Designing a minibinder against a DUF3795 domain-containing protein from Eubacteriales

This site on the DUF3795 domain-containing protein mixes nonpolar side chains with aspartates, arginines and an exposed loop backbone. A binder has to cover the greasy parts while compensating any polar group that it cuts off from water.

Target sequence: MEREKSFACCGLACCLCEVGDCRGCRGEGCPQETDCTLRRCCLNRGLAGCWQCEQFPCGELMLQRPRNRAFLRFLKDRGEAALLERLEADERVGMRYHHPGALTGDYDDLGDEEAIYRHLRGL

Starting binder sequence: QSEEERYFSIYRKLLAKAKKNPSKETLKEFKEGAKKLLKGMPKDGKIYEVLKTLVKKSIKEIKRLKQ

Here is the predicted structure of the unmutated complex.
Amino acid sequence: MEREKSFACCGLACCLCEVGDCRGCRGEGCPQETDCTLRRCCLNRGLAGCWQCEQFPCGELMLQRPRNRAFLRFLKDRGEAALLERLEADERVGMRYHHPGALTGDYDDLGDEEAIYRHLRGL
Amino acid sequence: QSEEERYFSIYRKLLAKAKKNPSKETLKEFKEGAKKLLKGMPKDGKIYEVLKTLVKKSIKEIKRLKQ
């Protein structure tokens, strides 16, 4: 886990991203997404990410993905430090953020937004 | 290696074996191994519900791959 990469504006866990040359969305930006609407929106509004937006959750497609919504909801409710600790504990026991060669992983396999959110909260 | 890490490791090995050669036989072996794994876990443990859910998803995936 690379804690300094933290989370993308859209709730992707840059700290666990296995995409090569990823330096963090909120840092230099994602090399896989050169013109991200959500990142631009957050920068223009002075927000760390979409979890700080009064319109959350808006209609943007990334915010409709179950993992993204659960992570953003957790970030809003509990903050970045708490999510980093949760994900680090999960990584230690063997949960994978990305399956080998994929952008989805064990969190996506848990089910819908509510299932993922319950796991993050330890409910 | 914690007990939780060991449970995840067992699950990963069971799944990898079944996905390498998906068939009626490897699906049955996966189900039997996963049942044994879950039976041996604390039901109130932090990762029991996680692995139970992942096993259920994996059975569906192996069924898909064997077709």

The 67-residue binder began with two helices at the interface. Helix 1 presented E4, E5, F8 and R12 to target residues R92 through R96 and D106, while helix 3 presented V50, T53, L54 and K57 to target M95, D106, D109, L110 and H119. All structures and binding effects here were computed, and none was tested experimentally. Each mutant was made from and compared with the current lead, initially the starting design.

Mutant 1. It would seem that R12L left predicted affinity for the target far lower. On helix 1, the arginine had formed a salt bridge with target D106, hydrogen-bonded to the G94 backbone and rested against R96. Leucine can make neither polar interaction, which probably explains why the mutant had no reliable bound pose.

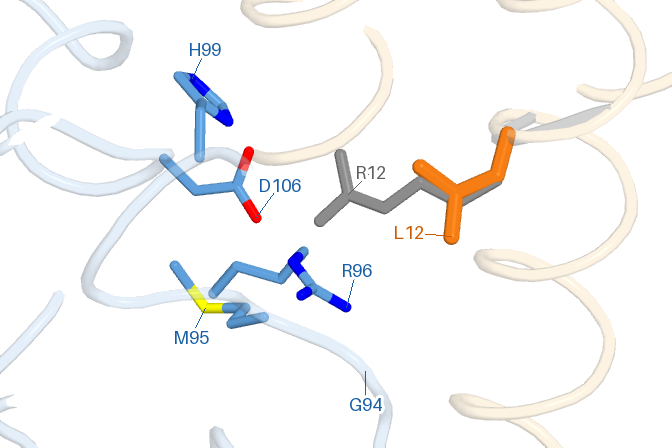
R12L is overlaid on the earlier pose near target G94, M95, R96 and D106, with the old side chain gray, the new one orange and target residues blue. In every panel, a dashed line is a polar contact in that particular model; only those that persist from model to model count as bonds in the text.

Mutant 2. The pair R12P and K57I was predicted to underperform the current lead by a wide margin. It removed the salt bridges to target D106 and D109, one from each contacting helix, and no convincing complex emerged. Proline could also have distorted helix 1, though this pair could not separate those effects.

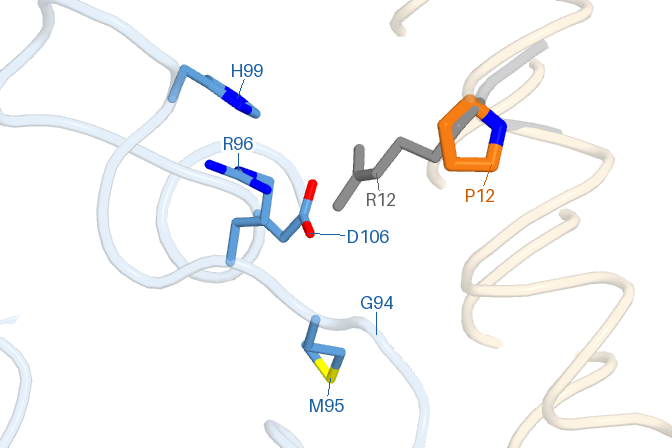
R12P is laid onto the earlier pose beside target G94, R96 and D106.

Mutant 3. E5L: essentially no change in predicted binding. The helix 1 glutamate had touched target R92 and V93, whereas leucine touched only V93. Elsewhere, binder I47 gained a contact with V93 and binder V50 lost one with target H119. These small exchanges may have cancelled out, and the mutation was not kept.

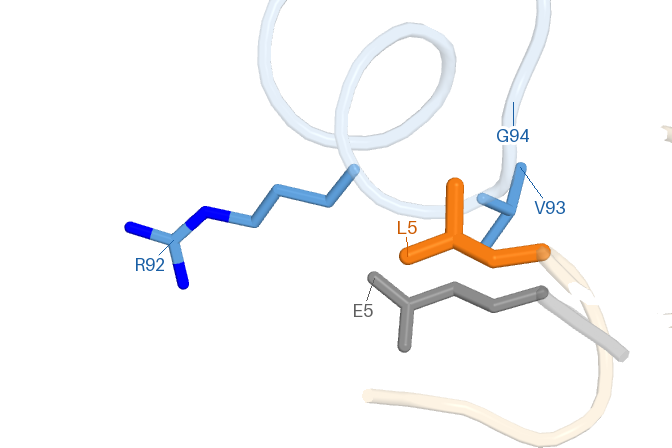
E5L is shown with target R92, V93 and G94.

Mutant 4. The K57E variant was predicted to bind the target far worse. The helix 3 lysine had lain against target D109 and paired with its charge. Glutamate would put two acids side by side, a plausible reason why the binder could no longer be placed with confidence.

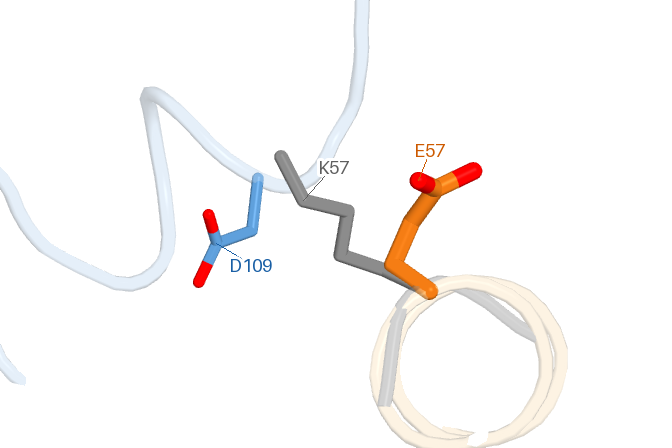
K57E is superimposed on the earlier pose next to target D109.

Mutant 5. V50L appeared to leave modeled affinity much lower. The helix 3 valine had nestled among target M95, L110 and H119, but the leucine mutant had no well-defined docking position. Both side chains are hydrophobic, so the likelier problem was leucine's extra length and different branching.

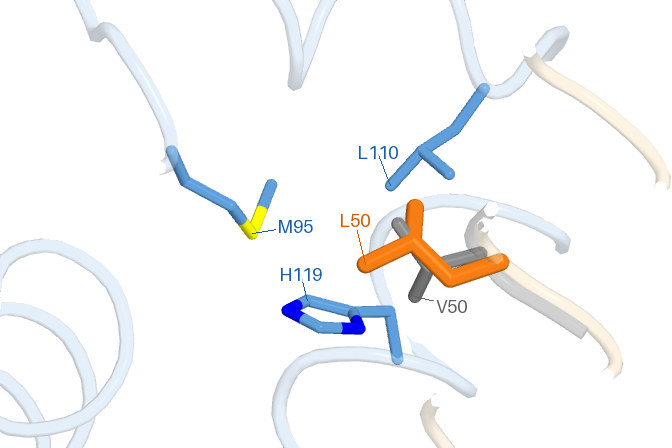
V50L is shown among target M95, L110 and H119.

Mutant 6. Against the current lead, R12Y fell far short in predicted binding. Tyrosine can donate a hydrogen bond, but it has no positive charge for target D106, and its rigid ring may not reach the G94 backbone as arginine did. The resulting pose was too uncertain to assign new contacts.

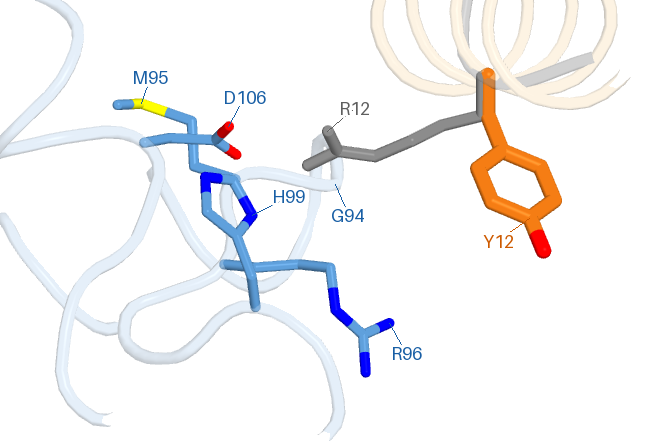
R12Y is overlaid on the earlier pose near target G94, R96 and D106.

Mutant 7. E4S with L54F: a much worse predicted binder. Binder E4 had touched target V93, and binder L54 had lain across target D106 and D109. No dependable pose remained. Serine may have been too short or phenylalanine too bulky, but neither mutation was tried alone.

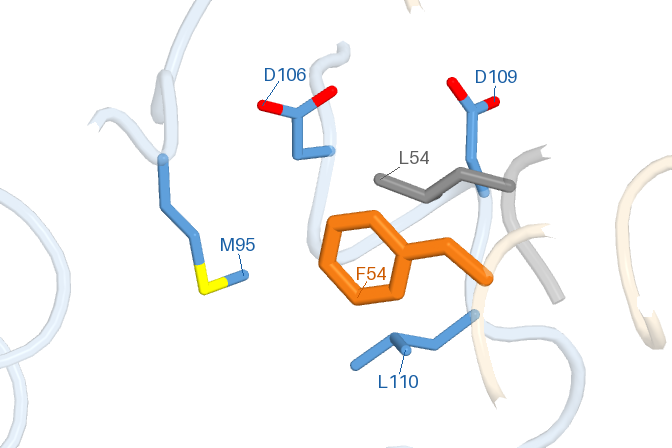
L54F is shown with target M95, D106, D109 and L110.

Mutant 8. The K46L variant was predicted to bind the target better. Lysine at this helix 3 position had made no consistent target contact, whereas leucine settled against target H119. A histidine ring offers a surface for nonpolar packing, so leucine probably extended the patch already touched by binder V50. This mutant became the current lead.

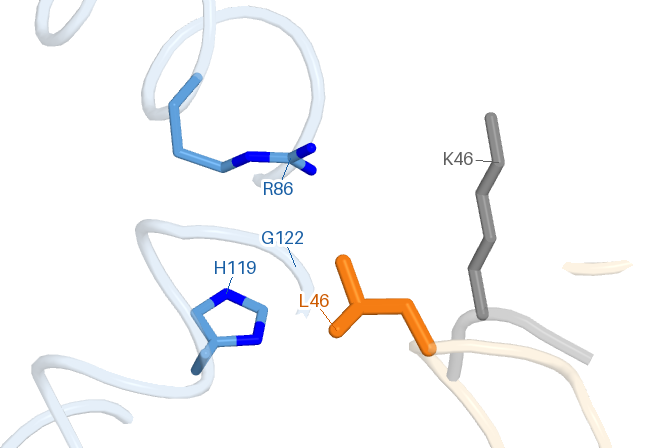
K46L is shown beside target R86, H119 and G122.

Mutant 9. It would seem that F8I left computed affinity far lower. The helix 1 phenylalanine had covered target V93, G94 and M95, and with isoleucine the binder lacked a credible placement. Glycine leaves the backbone accessible to a flat ring, and a shorter, branched side chain probably could not cover the same surface.

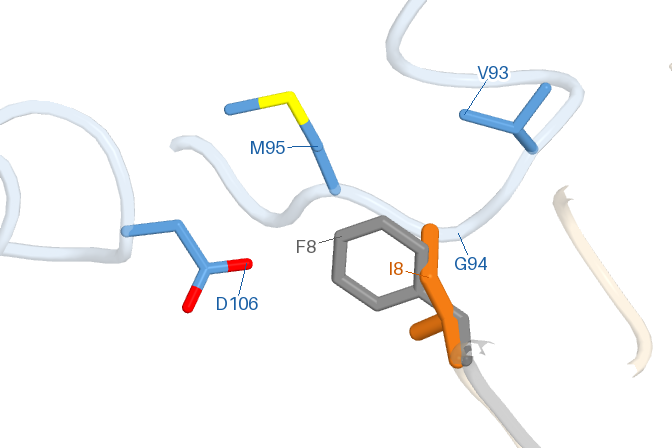
F8I is laid onto the earlier pose by target V93, G94 and M95.

Mutant 10. T53I substantially underperformed the current lead in predicted binding. Isoleucine still touched target L110, as threonine had, but binder L46 lost its contact with target H119. The larger side chain may have nudged helix 3, although the contacts alone did not explain so large a drop.

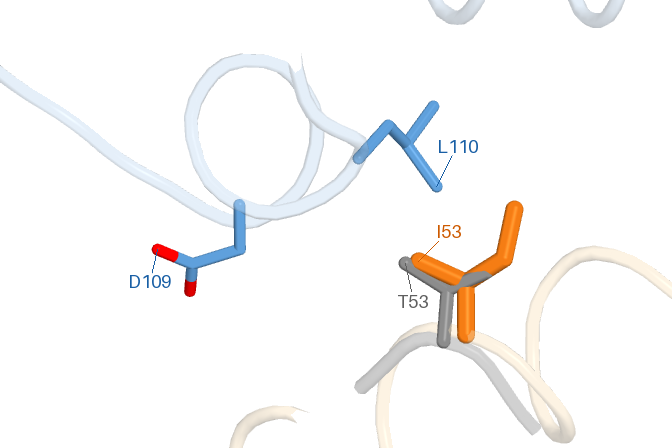
T53I is shown next to target D109 and L110.

Mutant 11. L54N: a far worse binder by prediction. Leucine had packed against target D106 and D109, and the asparagine mutant found no clear binding arrangement. A polar residue might look natural beside two aspartates, but this short amide probably gave up packing without supplying a complementary charge.

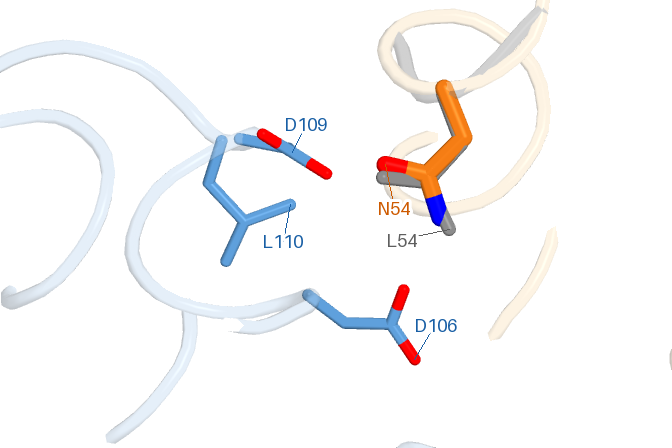
L54N is superimposed on the earlier pose near target D106, D109 and L110.

Mutant 12. The variant carrying A34T and D44E was predicted to bind better. Binder position 34 lay in helix 2 and position 44 in a loop, and neither had a persistent target contact before or after. The contacts therefore did not explain the gain, and neither mutation could be credited alone. Both joined K46L in the current lead.

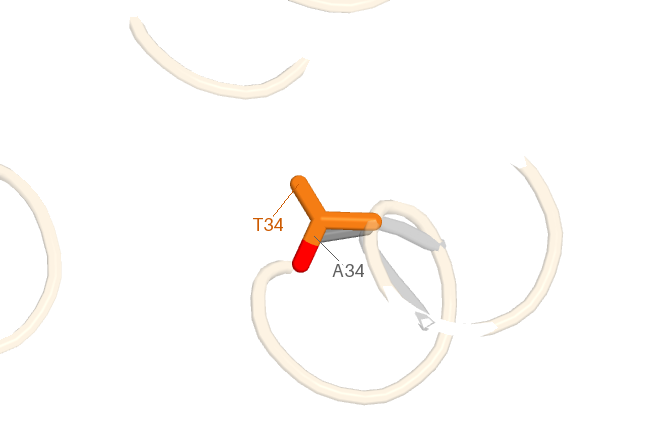
A34T is shown with no target residue close enough to draw.

Mutant 13. L54R appeared to leave predicted affinity much lower. Arginine offered a positive charge to target D106 and D109, the residues leucine had touched, yet no trustworthy complex resulted. Its large guanidinium group may have been hard to fit there, which suggested that charge alone was not enough.

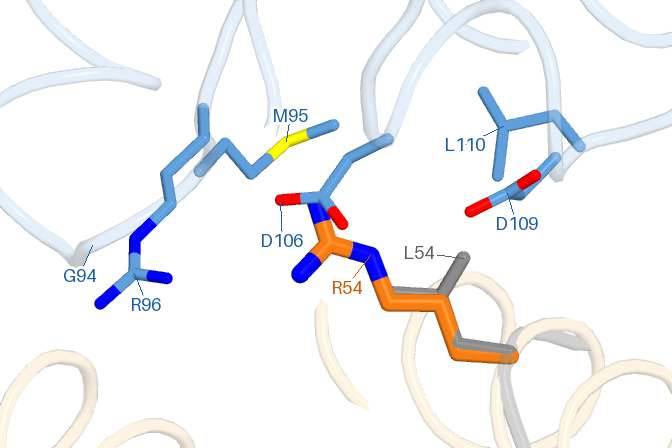
L54R is overlaid on the earlier pose near target M95, D106, D109 and L110.

Mutant 14. Together, F8H and R12Q ranked far below the current lead in modeled binding, with no settled pose. Histidine offered a smaller, more polar ring to target V93, G94 and M95, while glutamine could not preserve the salt bridge to D106. Binder R12 had sat close to the like-charged target R96, but any relief from that repulsion was apparently outweighed. Either mutation could have caused the drop.

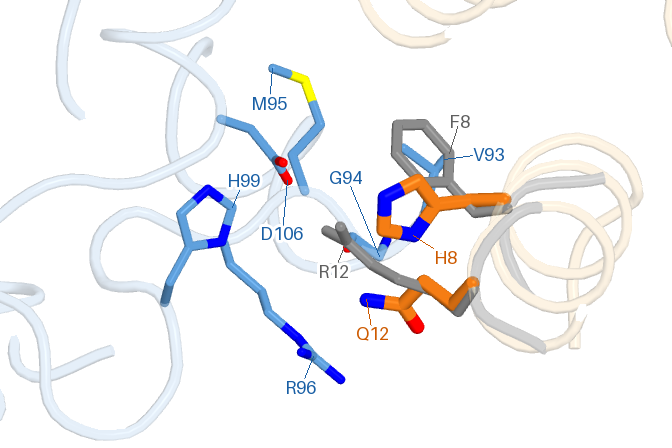
F8H and R12Q are laid onto the earlier pose by target V93, G94, M95, R96 and D106.

Mutant 15. I47Y: a better predicted binder. The helix 3 isoleucine had touched only target V93. Tyrosine kept that contact, added packing against D90 and M95, and hydrogen-bonded to R86 and D90. A nonpolar ring with a hydroxyl tip seemed well suited to this boundary between greasy and charged surface. I47Y was carried forward into the current lead.

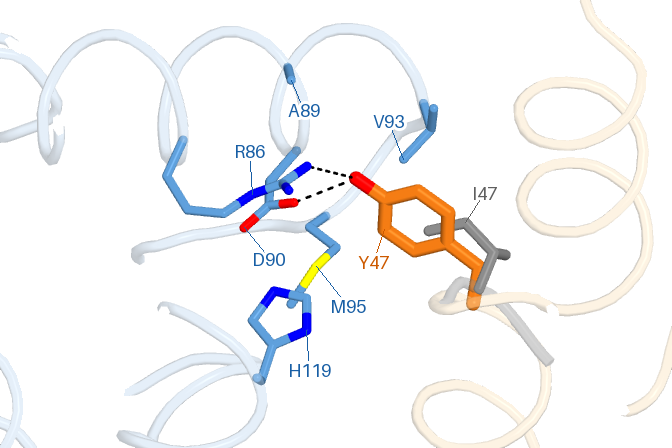
I47Y is shown with target R86, D90, V93 and M95.

Mutant 16. The variant with L46H and L54K was expected to bind about as well as the current lead. Where binder L46 had packed against target H119, histidine made backbone-mediated hydrogen bonds with it, hydrogen-bonded to R86, and touched R86 and G122. Binder K54 traded leucine's packing for a salt bridge with target D106. Other contacts shifted too: binder R12 moved its hydrogen bond from the target's G94 backbone to that of V93, binder G45 and T53 gained contacts, and binder E4 and F8 lost some. Gains and losses may have balanced, but neither mutation was isolated, and neither was kept.

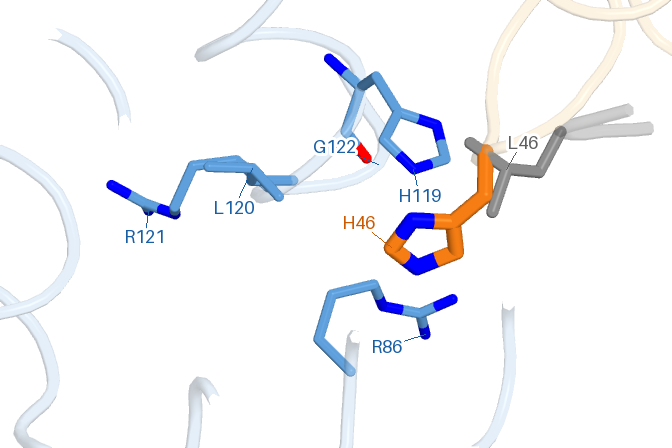
L46H is shown beside target R86, H119 and G122.

Mutant 17. It would seem that R12L with L54N left predicted affinity far lower. The pair removed arginine's polar bonds to target G94 and D106 along with leucine's packing against D106 and D109, and the bound pose became uncertain. Each mutation had been costly alone, and the current lead could not absorb them together.

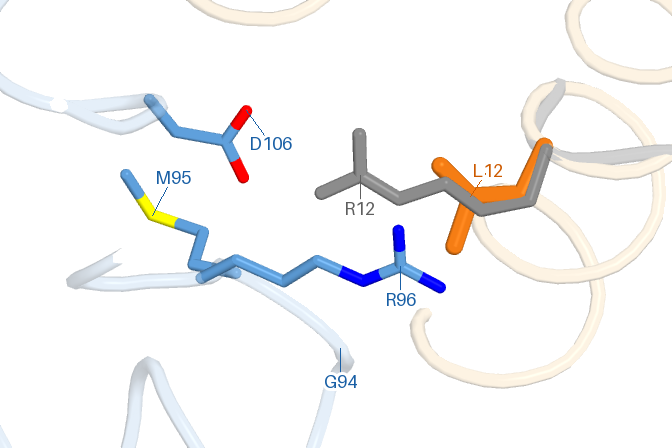
R12L is superimposed on the earlier pose near target G94, M95, R96 and D106.

Mutant 18. L54H trailed the current lead badly in computed binding. Histidine touched and hydrogen-bonded to target D106 but gave up D109, which binder T53 picked up. Meanwhile, binder V50 lost target L110 and H119, and binder R12 lost its packing against target R96. The new hydrogen bond apparently did not repay the disturbed packing.

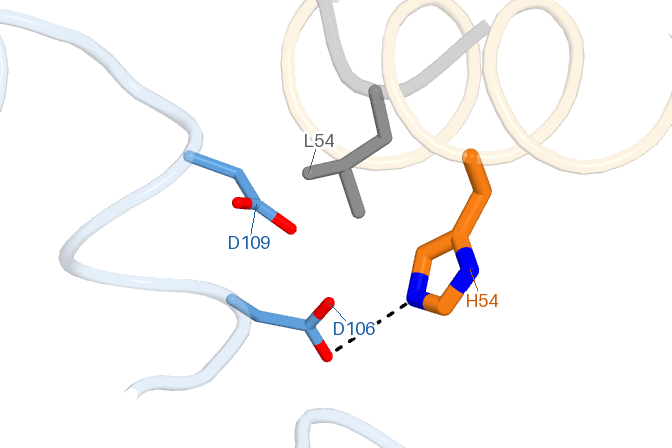
L54H is shown with target D106 and D109.

Mutant 19. The V50Y variant was predicted to bind far worse, and its position on the target was unresolved. Tyrosine probably overfilled the space that valine had occupied among target M95, L110 and H119, consistent with the result for leucine.

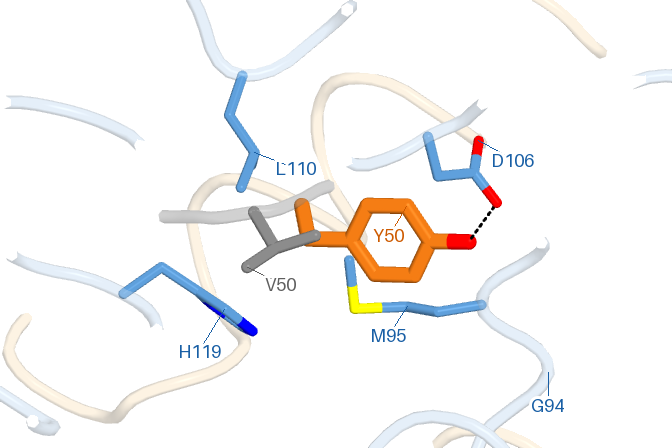
V50Y is shown among target M95, L110 and H119.

The best design overall was mutant 15, which carried A34T, D44E, K46L and I47Y. It had a confidently modeled interface and was predicted to bind far better than the start.

Final binder sequence: QSEEERYFSIYRKLLAKAKKNPSKETLKEFKEGTKKLLKGMPKEGLYYEVLKTLVKKSIKEIKRLKQ

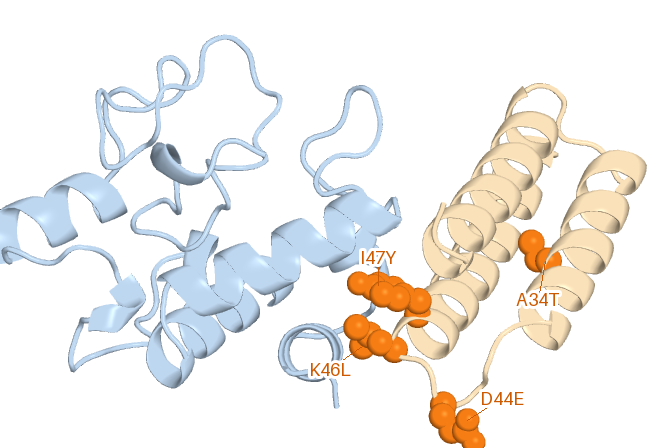
The final complex is shown with the target pale blue, the binder pale orange and the side chains that differ from the start as orange spheres.

On binder helix 1, the predictions favored phenylalanine at 8 to cover target V93 through M95, and arginine at 12 to reach both target D106 and the G94 backbone. Position 5 was more forgiving. Away from the interface, T34 and E44 were favored as a pair, for reasons that remained unclear.

On helix 3, they favored leucine at 46 against target H119 and tyrosine at 47 to combine packing with hydrogen bonds to target R86 and D90. They also favored compact side chains beside target L110, namely valine at 50 and threonine at 53, and lysine at 57 near target D109. Leucine suited position 54, where lysine held level only in the company of L46H. The changes to avoid were replacing binder F8 or R12, enlarging 50 or 53, putting an acid at 57, and choosing a polar residue at 54 merely because aspartates lay nearby.